# Minibinder designs against the ApaG protein

The target was the protein ApaG from a BD1-7 clade bacterium, and the sequence used may cover just one domain of it.

Target sequence: MSEPQADIEIEVETQYLENESELDQSRYVFAYNIRITNHSPMPIKLVSRYWHITDADEKVQEVNGEGVVGQQPRLEEGQSFQYTSGVILDTPAGIMEGYYDFVSDLGDVIKAPIPPFTLANPASLH

Starting binder, 92 residues: MLEIYALVILNGDYKALLLSAPAGDEISEKKVVVYDNNGDKYIITFKVKIEDGKLKVTVILEDKDGKETKDYYTSTAPDSVEDIEKLYIFIQ

Predicted complex (target, then binder):
């Protein structure tokens, strides 16, 4: 049984990156900032990530990557790790969801789900 | 030939790469050398294939010290030559 969201907290903020986007090329670049907090008494290490990304045309992208931003952070009880990364969509809006895999000091594998969140170019909302 | 647009972030600097690679049942490989603003060298290897109607791209980053990081990207294989696969690649 993976731990519920109360033991590993995942908070997400997104931002459209206008300067990196090129609408004439159907290129919409978004940043996402994630804060991960370990509320359990057990230390954990982030080892990998999975993303499922769907754009407004229902085109799917998936990412399986080692760590996050070149790191595999270890979180003691109450510790947080925060990072920013990004994604390119063909459309001005989309949805991301996924999970992180953690390993405890005892070798238990813990999958922490990332609740779905929306990406949107503010101009497309008008 | 498949076109891949990769937006690579190196030490806070954005670099755009446009690659052309054959995409079929066999893996094709492209290596790109990039430098960050400090002049540090990175080698990025793109391994590209189409399997079961999906485009699969493995990105292997090697930093100046030889440390490797692997990321795996999967998307729907493009039906049209006008479709460009776009990847966001963060490198420290």
């Amino acid at each position: 049984m993976s731990e519920p969201q109360a033991d590993i907290e995942i908070e997400v903020e997104t931002q459209y990156l206008e300067n990196e986007s090129e609408l004439d090329q159907s290129r919409y670049v978004f940043a996402y900032n994630i804060r991960i907090t370990n509320h359990s008494p057990m230390p954990i290490k982030l080892v990998s990530r999975y993303w499922h990304i769907t754009d407004a045309d229902e085109k799917v992208q998936e990412v399986n990557g080692e760590g996050v931003v070149g790191q595999q952070p270890r979180l003691e009880e109450g510790q947080s790790f925060q990072y920013t990364s990004g994604v390119i969509l063909d459309t001005p809006a989309g949805i991301m969801e996924g999970y992180y895999d953690f390993v405890s000091d005892l070798g238990d594998v813990i999958k922490a789900p990332i609740p779905p969140f929306t990406l949107a170019n503010p101009a497309s909302l008008h | 030939m498949l076109e891949i647009y990769a937006l690579v972030i190196l030490n806070g600097d954005y670099k755009a790469l446009l690659l052309s690679a054959p995409a079929g049942d066999e893996i094709s490989e492209k290596k790109v050398v990039v430098y960050d603003n400090n002049g540090d060298k990175y080698i990025i290897t793109f391994k590209v294939k189409i399997e079961d109607g999906k485009l699969k791209v493995t990105v292997i980053l090697e930093d100046k010290d030889g440390k490797e990081t692997k990321d795996y990207y999967t998307s729907t294989a493009p039906d049209s030559v006008e479709d460009i696969e776009k990847l966001y690649i963060f490198i420290q």

The binding site consisted mostly of beta strands. In the starting model, binder strand 6 paired with the target's backbone at Glu62, Asn64 and Glu66. Binder strands 1 and 7 covered a largely nonpolar patch around target Val29, Gly86, Val87 and Ile88, bordered by the target's charged Arg27 and Asp90.

None of these binders was made or assayed, so every structure and outcome is computed. Each design was built from and compared with the best one so far, called the parent, and all replacements were in the binder.

## E68Y

Glu68, on binder strand 6, only grazed target Glu66. Replacing it with tyrosine was predicted to diminish binding severely. The design could not be placed reliably on the target, and so faint an original contact did not explain the damage.

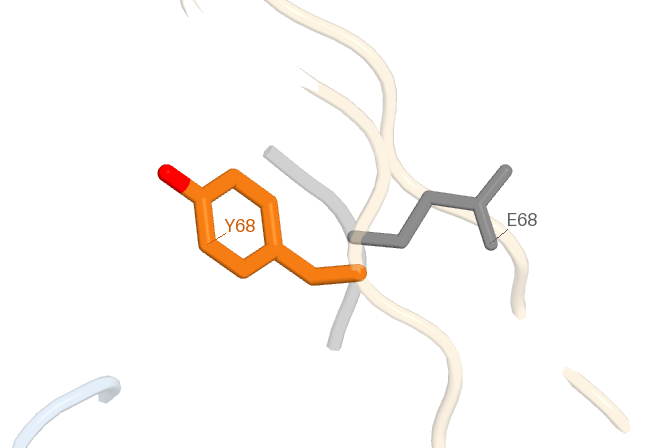
E68Y, laid onto the parent's pose, with the old side chain gray and the new one orange; target residues, blue in these close-ups, are too distant to appear here. These views use one predicted model apiece and draw its polar contacts as dashes; the text follows the consensus of the predictions, so the two can differ.

## T74H

Thr74, also on strand 6, paired through its backbone with target Glu62. Histidine here gave a predicted loss. The pairing survived, but binder Asp71 lost its hydrogen bond to the backbone of target Glu66, and binder Ser75 left target Gln61. Although binder Tyr88 gained contact with target Asp90, the ring may have suited the paired strand less well than strand-favoring threonine.

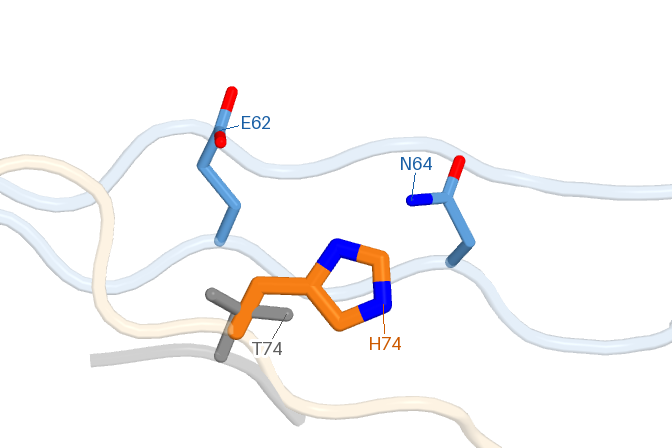
T74H with target Glu62 and Asn64.

## Y5V and T69V

Tyr5, on binder strand 1, rested against target Arg27 and Ile88, while Thr69, on strand 6, brushed target Glu66. With valine at both positions, the design underperformed badly in silico. No dependable binding arrangement emerged. Losing the ring or losing the threonine hydroxyl could each have mattered, and the pair could not separate them.

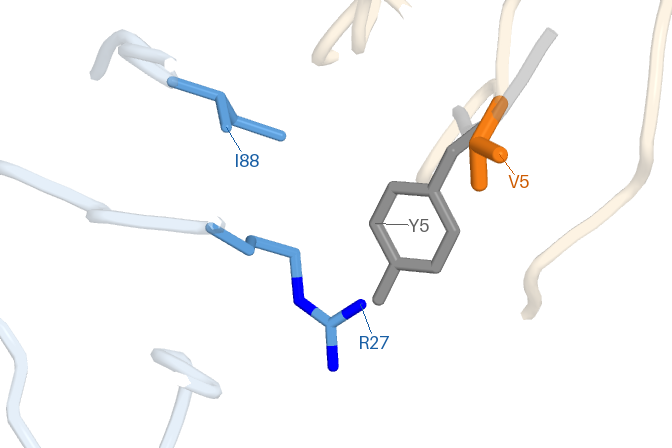
Y5V, laid onto the parent's pose, with target Arg27 and Ile88.

## Y88H

Tyr88, on binder strand 7, lay along the target from Ser85 to Ile88. Histidine was predicted to boost binding, and this design became the parent.

His88 leaned on target Arg27 and Ile88 and hydrogen-bonded to target Asp90, while its backbone bonded to target Gln61. Binder Phe90 also reached target Ile88, and binder Tyr14 reached target Leu17. A smaller, polar ring probably suited the charged rim of the patch and left room for Phe90 on the nonpolar part.

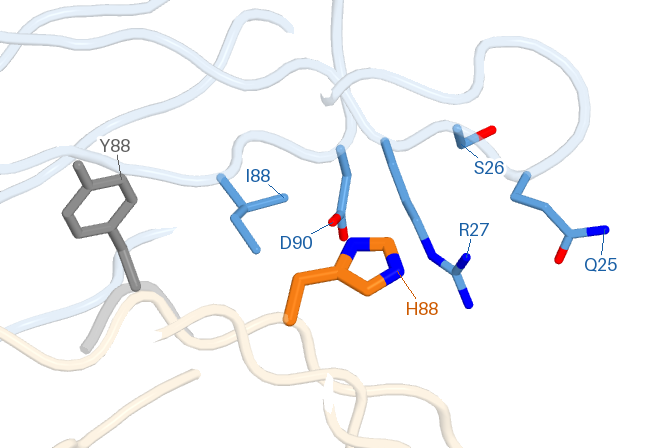
Y88H, with the old binder laid onto the new pose, near target Arg27, Ile88 and Asp90.

## T69N and H88S

Binder Thr69 lightly touched target Glu66 and Gly70, and binder His88 held the contacts just described. Asparagine and serine together were predicted to be tolerated, with no clear change, and the parent was kept.

Ser88 retained target Gln61 and Ile88 but gave up Arg27 and Asp90. Asn69 hydrogen-bonded to the backbone of target Glu66, and binder Lys70 settled against the same residue. A gain at one position may have offset a loss at the other, or both may have been neutral.

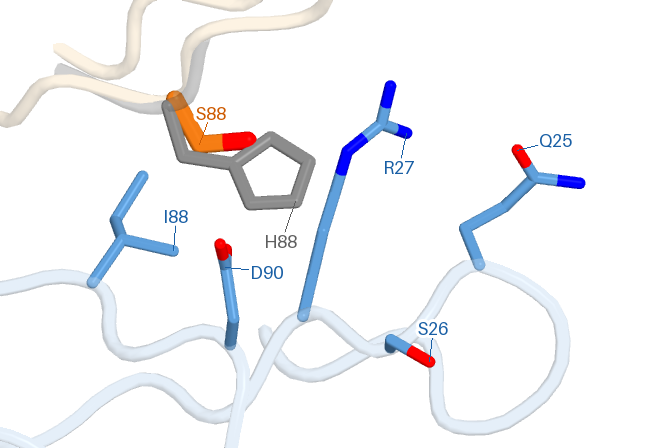
H88S with target Arg27, Ile88 and Asp90.

## I89T

Ile89, on binder strand 7, made only marginal contact with target Ile88. Threonine was predicted to be damaging. It had no persistent contact with the target, which explained little. Since side chains alternate sides along a strand, isoleucine may have supported the binder's fold behind His88 and Phe90.

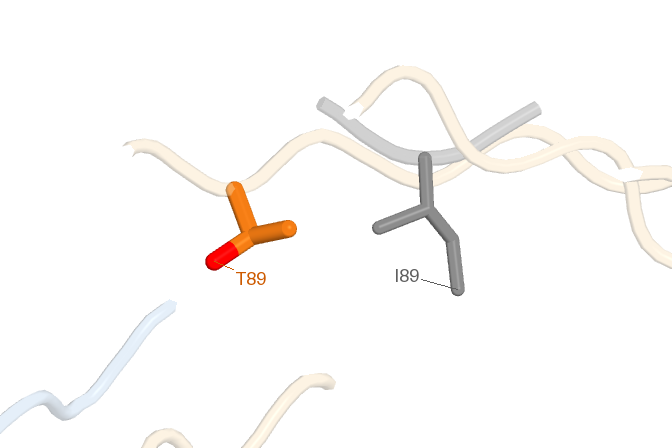
I89T, with the old binder laid onto the new pose and no target residue near enough to draw.

## A77G

Ala77 sat in a binder loop and had no lasting contact with the target. Glycine left predicted binding essentially unchanged and was not carried forward. Gly77 just reached target Lys59, and the missing methyl group appeared to matter little.

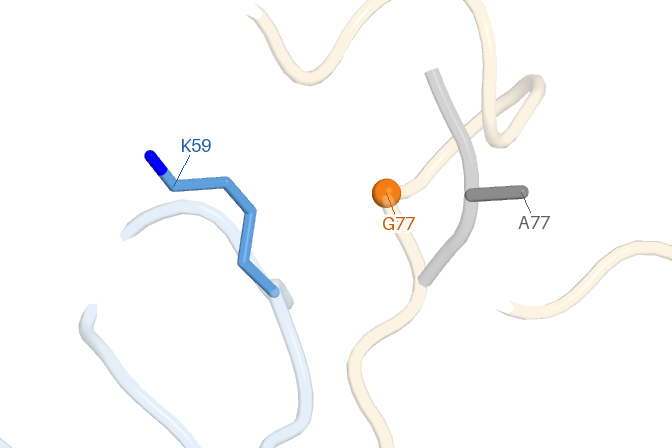
A77G, with the old binder laid onto the new pose, beside target Lys59.

## K67I

Lys67, on binder strand 6, had hydrogen-bonded to the backbone of target Gly70 in the starting model, though in the parent it only skimmed that residue. Isoleucine brought a large predicted loss. Ile67 made no consistent target contact. It lacked lysine's reach and amino group, but the contacts alone did not account for a drop this steep.

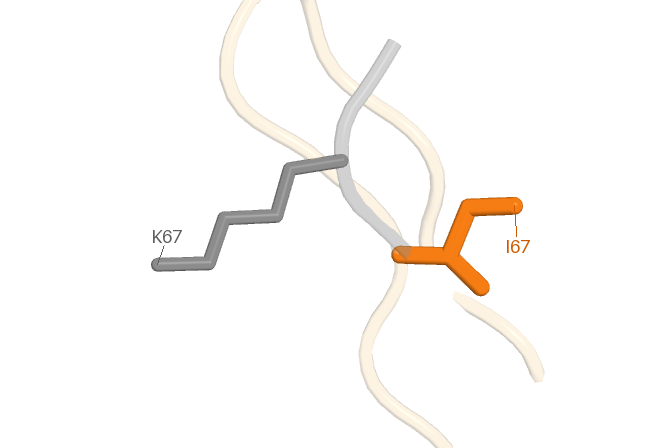
K67I, with the old binder laid onto the new pose and no target residue close enough to show.

## Y72E and F90T

Binder Tyr72 paired with the backbone of target Asn64 and also rested against that residue. Binder Phe90, on strand 7, covered target Ser85 through Ile88. The design with glutamate and threonine underperformed in silico.

Glu72 kept only the backbone pairing, and Thr90 contacted only target Gly86, hydrogen-bonding to its backbone. Reduced nonpolar coverage or a new negative charge near target Glu62 and Glu66 could have been responsible.

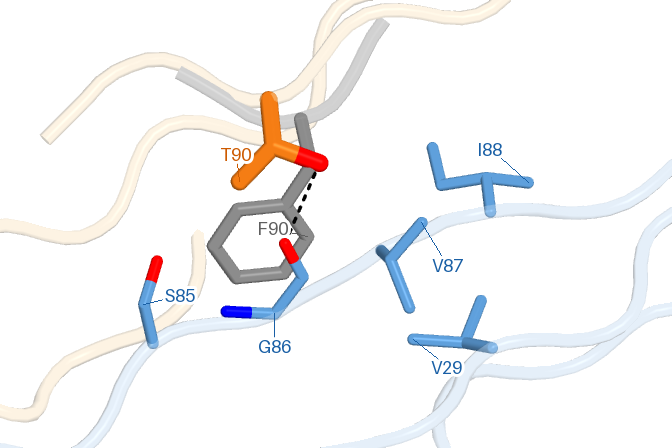
F90T with target Val29 and Ser85 through Ile88.

## D71W

Asp71, on binder strand 6, formed a salt bridge with target Arg49, lay against target Gly65 and hydrogen-bonded to the backbone of target Glu66. Tryptophan was predicted to diminish binding. Despite its size, it made only glancing contact with target Arg49, Val63 and Asn64. The likely cost was the carboxylate, whose charge and hydrogen bonding an indole could not reproduce.

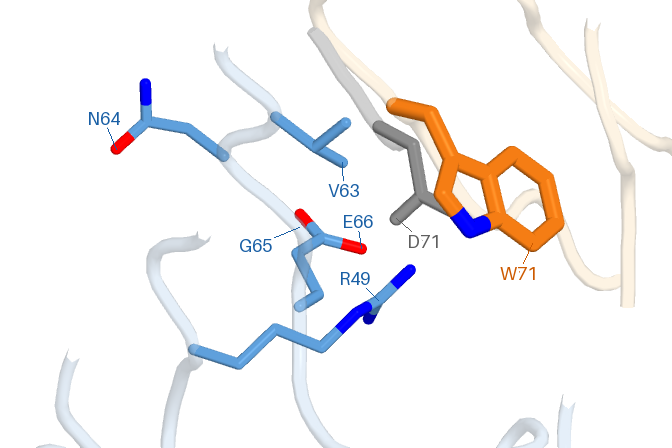
D71W with target Arg49 and Val63 through Glu66.

## H88F

Binder His88 engaged target Arg27, Gln61, Ile88 and Asp90. For phenylalanine, the result was a large predicted loss. The binder shifted on the target, and Phe88 lay over target Ser85 and Gly86, much as tyrosine had. Histidine and serine had both sat by target Ile88 with a backbone bond to target Gln61, suggesting that the larger rings did not fit that arrangement.

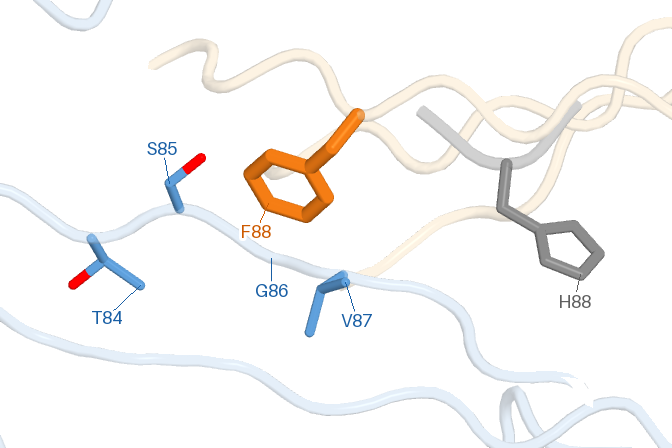
H88F, with the old binder laid onto the new pose, beside target Thr84 through Val87.

## Y5F

Binder Tyr5 lay against target Arg27 and Ile88. Phenylalanine performed about as well in silico, and the parent stayed in place. Phe5 kept the same partners, so the ring seemed to do the work and the hydroxyl appeared dispensable.

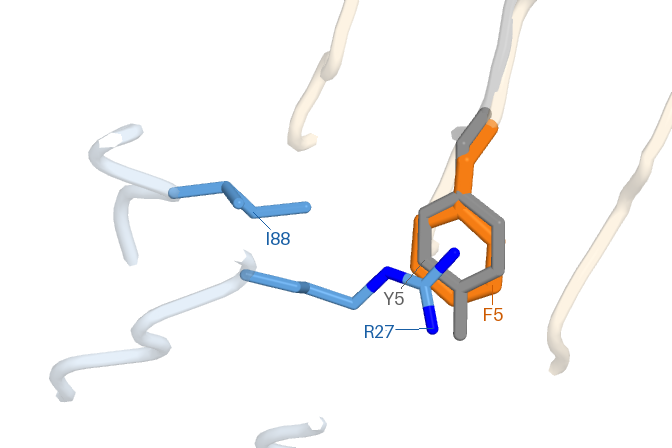
Y5F with target Arg27 and Ile88.

## Y72M

Binder Tyr72 met target Asn64 through both backbone pairing and close packing. Methionine produced a predicted gain, and the design became the new parent.

Met72 kept the pairing and lost the packing, so the contacts did not explain the improvement. Glutamate had shown the same pattern in a design that also carried F90T. A flexible, uncharged side chain may simply sit more easily beside the paired strands.

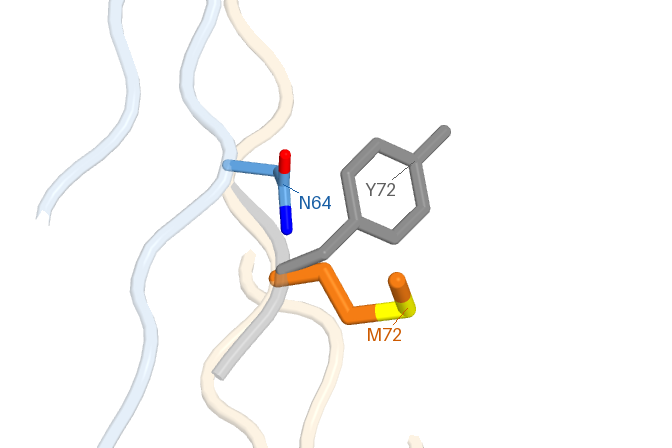
Y72M with target Asn64.

## F90T

Binder Phe90 still spanned target Ser85 through Ile88. On its own, threonine was predicted to be damaging.

Thr90 again contacted only target Gly86. Binder Gln92 lost its hold on target Arg49, Val68 and Val69 and bonded instead to the backbone of target Thr84, while binder Leu7 gained target Ile88. Glycine leaves a flat, open surface, which a ring probably covers better than a short polar group. This replacement could therefore have accounted for the earlier loss alongside Y72E.

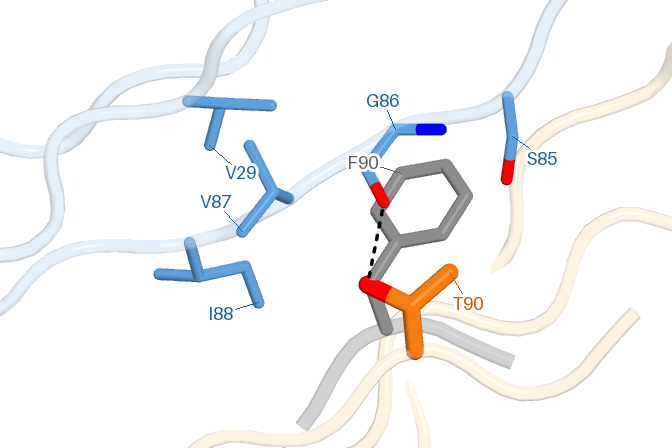
F90T against target Val29 and Ser85 through Ile88.

## T69I

Binder Thr69 was in faint contact with target Glu66 and Gly70. Isoleucine was predicted to diminish binding sharply. As with the design containing T69V, no credible placement on the target was found, whereas the design containing T69N had held up. Together these suggested that the position needs a polar group, for reasons the slight contacts left unclear.

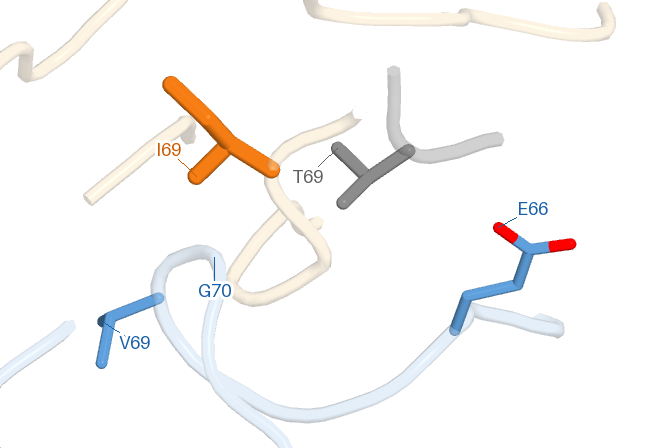
T69I, laid onto the parent's pose, with target Glu66, Val69 and Gly70.

## L87T

Leu87, on binder strand 7, scarcely reached target Gln61. The threonine design underperformed by a wide margin in silico.

Thr87 had no stable target contact, and the binder moved. Binder Leu7, Ile9 and Tyr14 picked up target Gly86, Thr84 and Ala31, respectively. However, binder Tyr5 lost target Ile88, and binder Lys67 and Lys70 lost hydrogen bonds to the backbone of target Gly70 and Glu66. Like Ile89, Leu87 may have helped hold the binding face in shape.

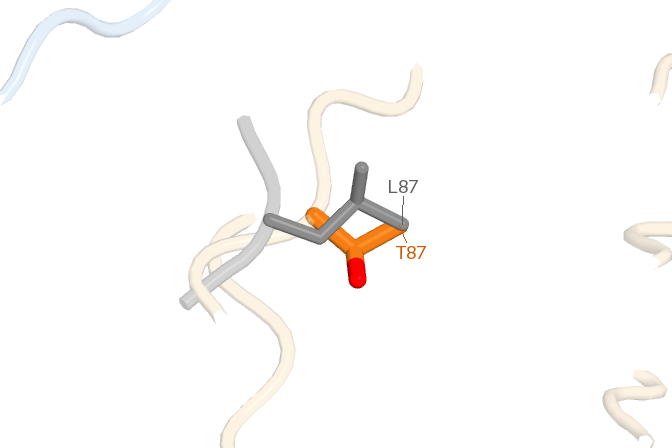
L87T, with the old binder laid onto the new pose and no target residue within drawing range.

## I9L and S75I

Ile9, on binder strand 1, brushed target Thr84 and Ser85, and Ser75, on strand 6, brushed target Val60. Leucine and isoleucine together were predicted to be advantageous, and both were carried forward.

Leu9 kept the same light contacts, while Ile75 lay against target Lys59. Binder Thr76 gained backbone pairing with target Val60, and binder Pro78 met target Glu58. Strand-favoring isoleucine may have helped lengthen the paired stretch, but neither replacement was tried alone.

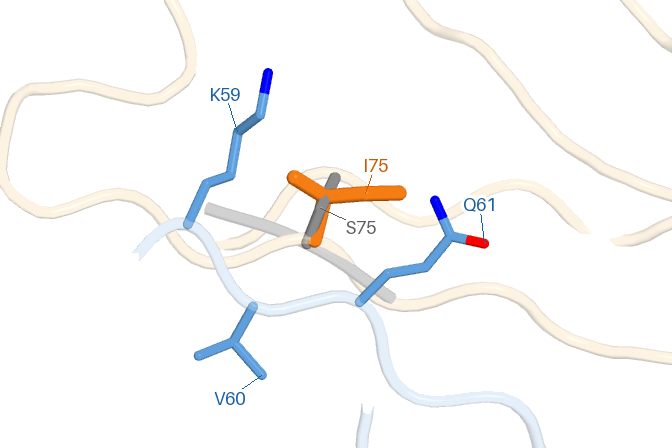
S75I with target Lys59, Val60 and Gln61.

## The final design

The best design combined I9L, Y72M, S75I and Y88H. It showed a large predicted gain over the starting binder, and its interface was modelled with confidence.

Final sequence: MLEIYALVLLNGDYKALLLSAPAGDEISEKKVVVYDNNGDKYIITFKVKIEDGKLKVTVILEDKDGKETKDMYTITAPDSVEDIEKLHIFIQ

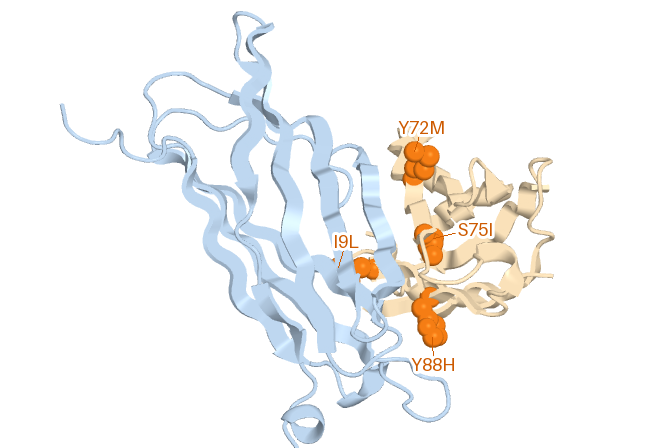
The final complex, with the target pale blue, the binder pale orange and the side chains that differ from the start as orange spheres.

## What the target wants from a binder

The predictions favor a long edge strand, with binder positions 70, 72, 74 and 76 pairing with target Glu66, Asn64, Glu62 and Val60. Along it, they favor aspartate at 71 for target Arg49, methionine over tyrosine at 72 and threonine over histidine at 74. Isoleucine at 75, against target Lys59, was supported only together with Leu9.

Around target Ile88, they favor phenylalanine at binder position 90 and either tyrosine or phenylalanine at 5. Position 88 did best with a compact polar residue, and histidine there could hydrogen-bond to target Arg27 and Asp90. Binder Leu7, Tyr14, Tyr73 and Gln92 also contributed contacts, but were never varied.

The predictions argue against tyrosine or phenylalanine at binder position 88, tryptophan at 71, threonine at 87, 89 or 90, and hydrophobic or aromatic replacements at 67 through 69. Several of the largest predicted losses came at residues that hardly met the target, so sparse contact was no sign that a position was free to change.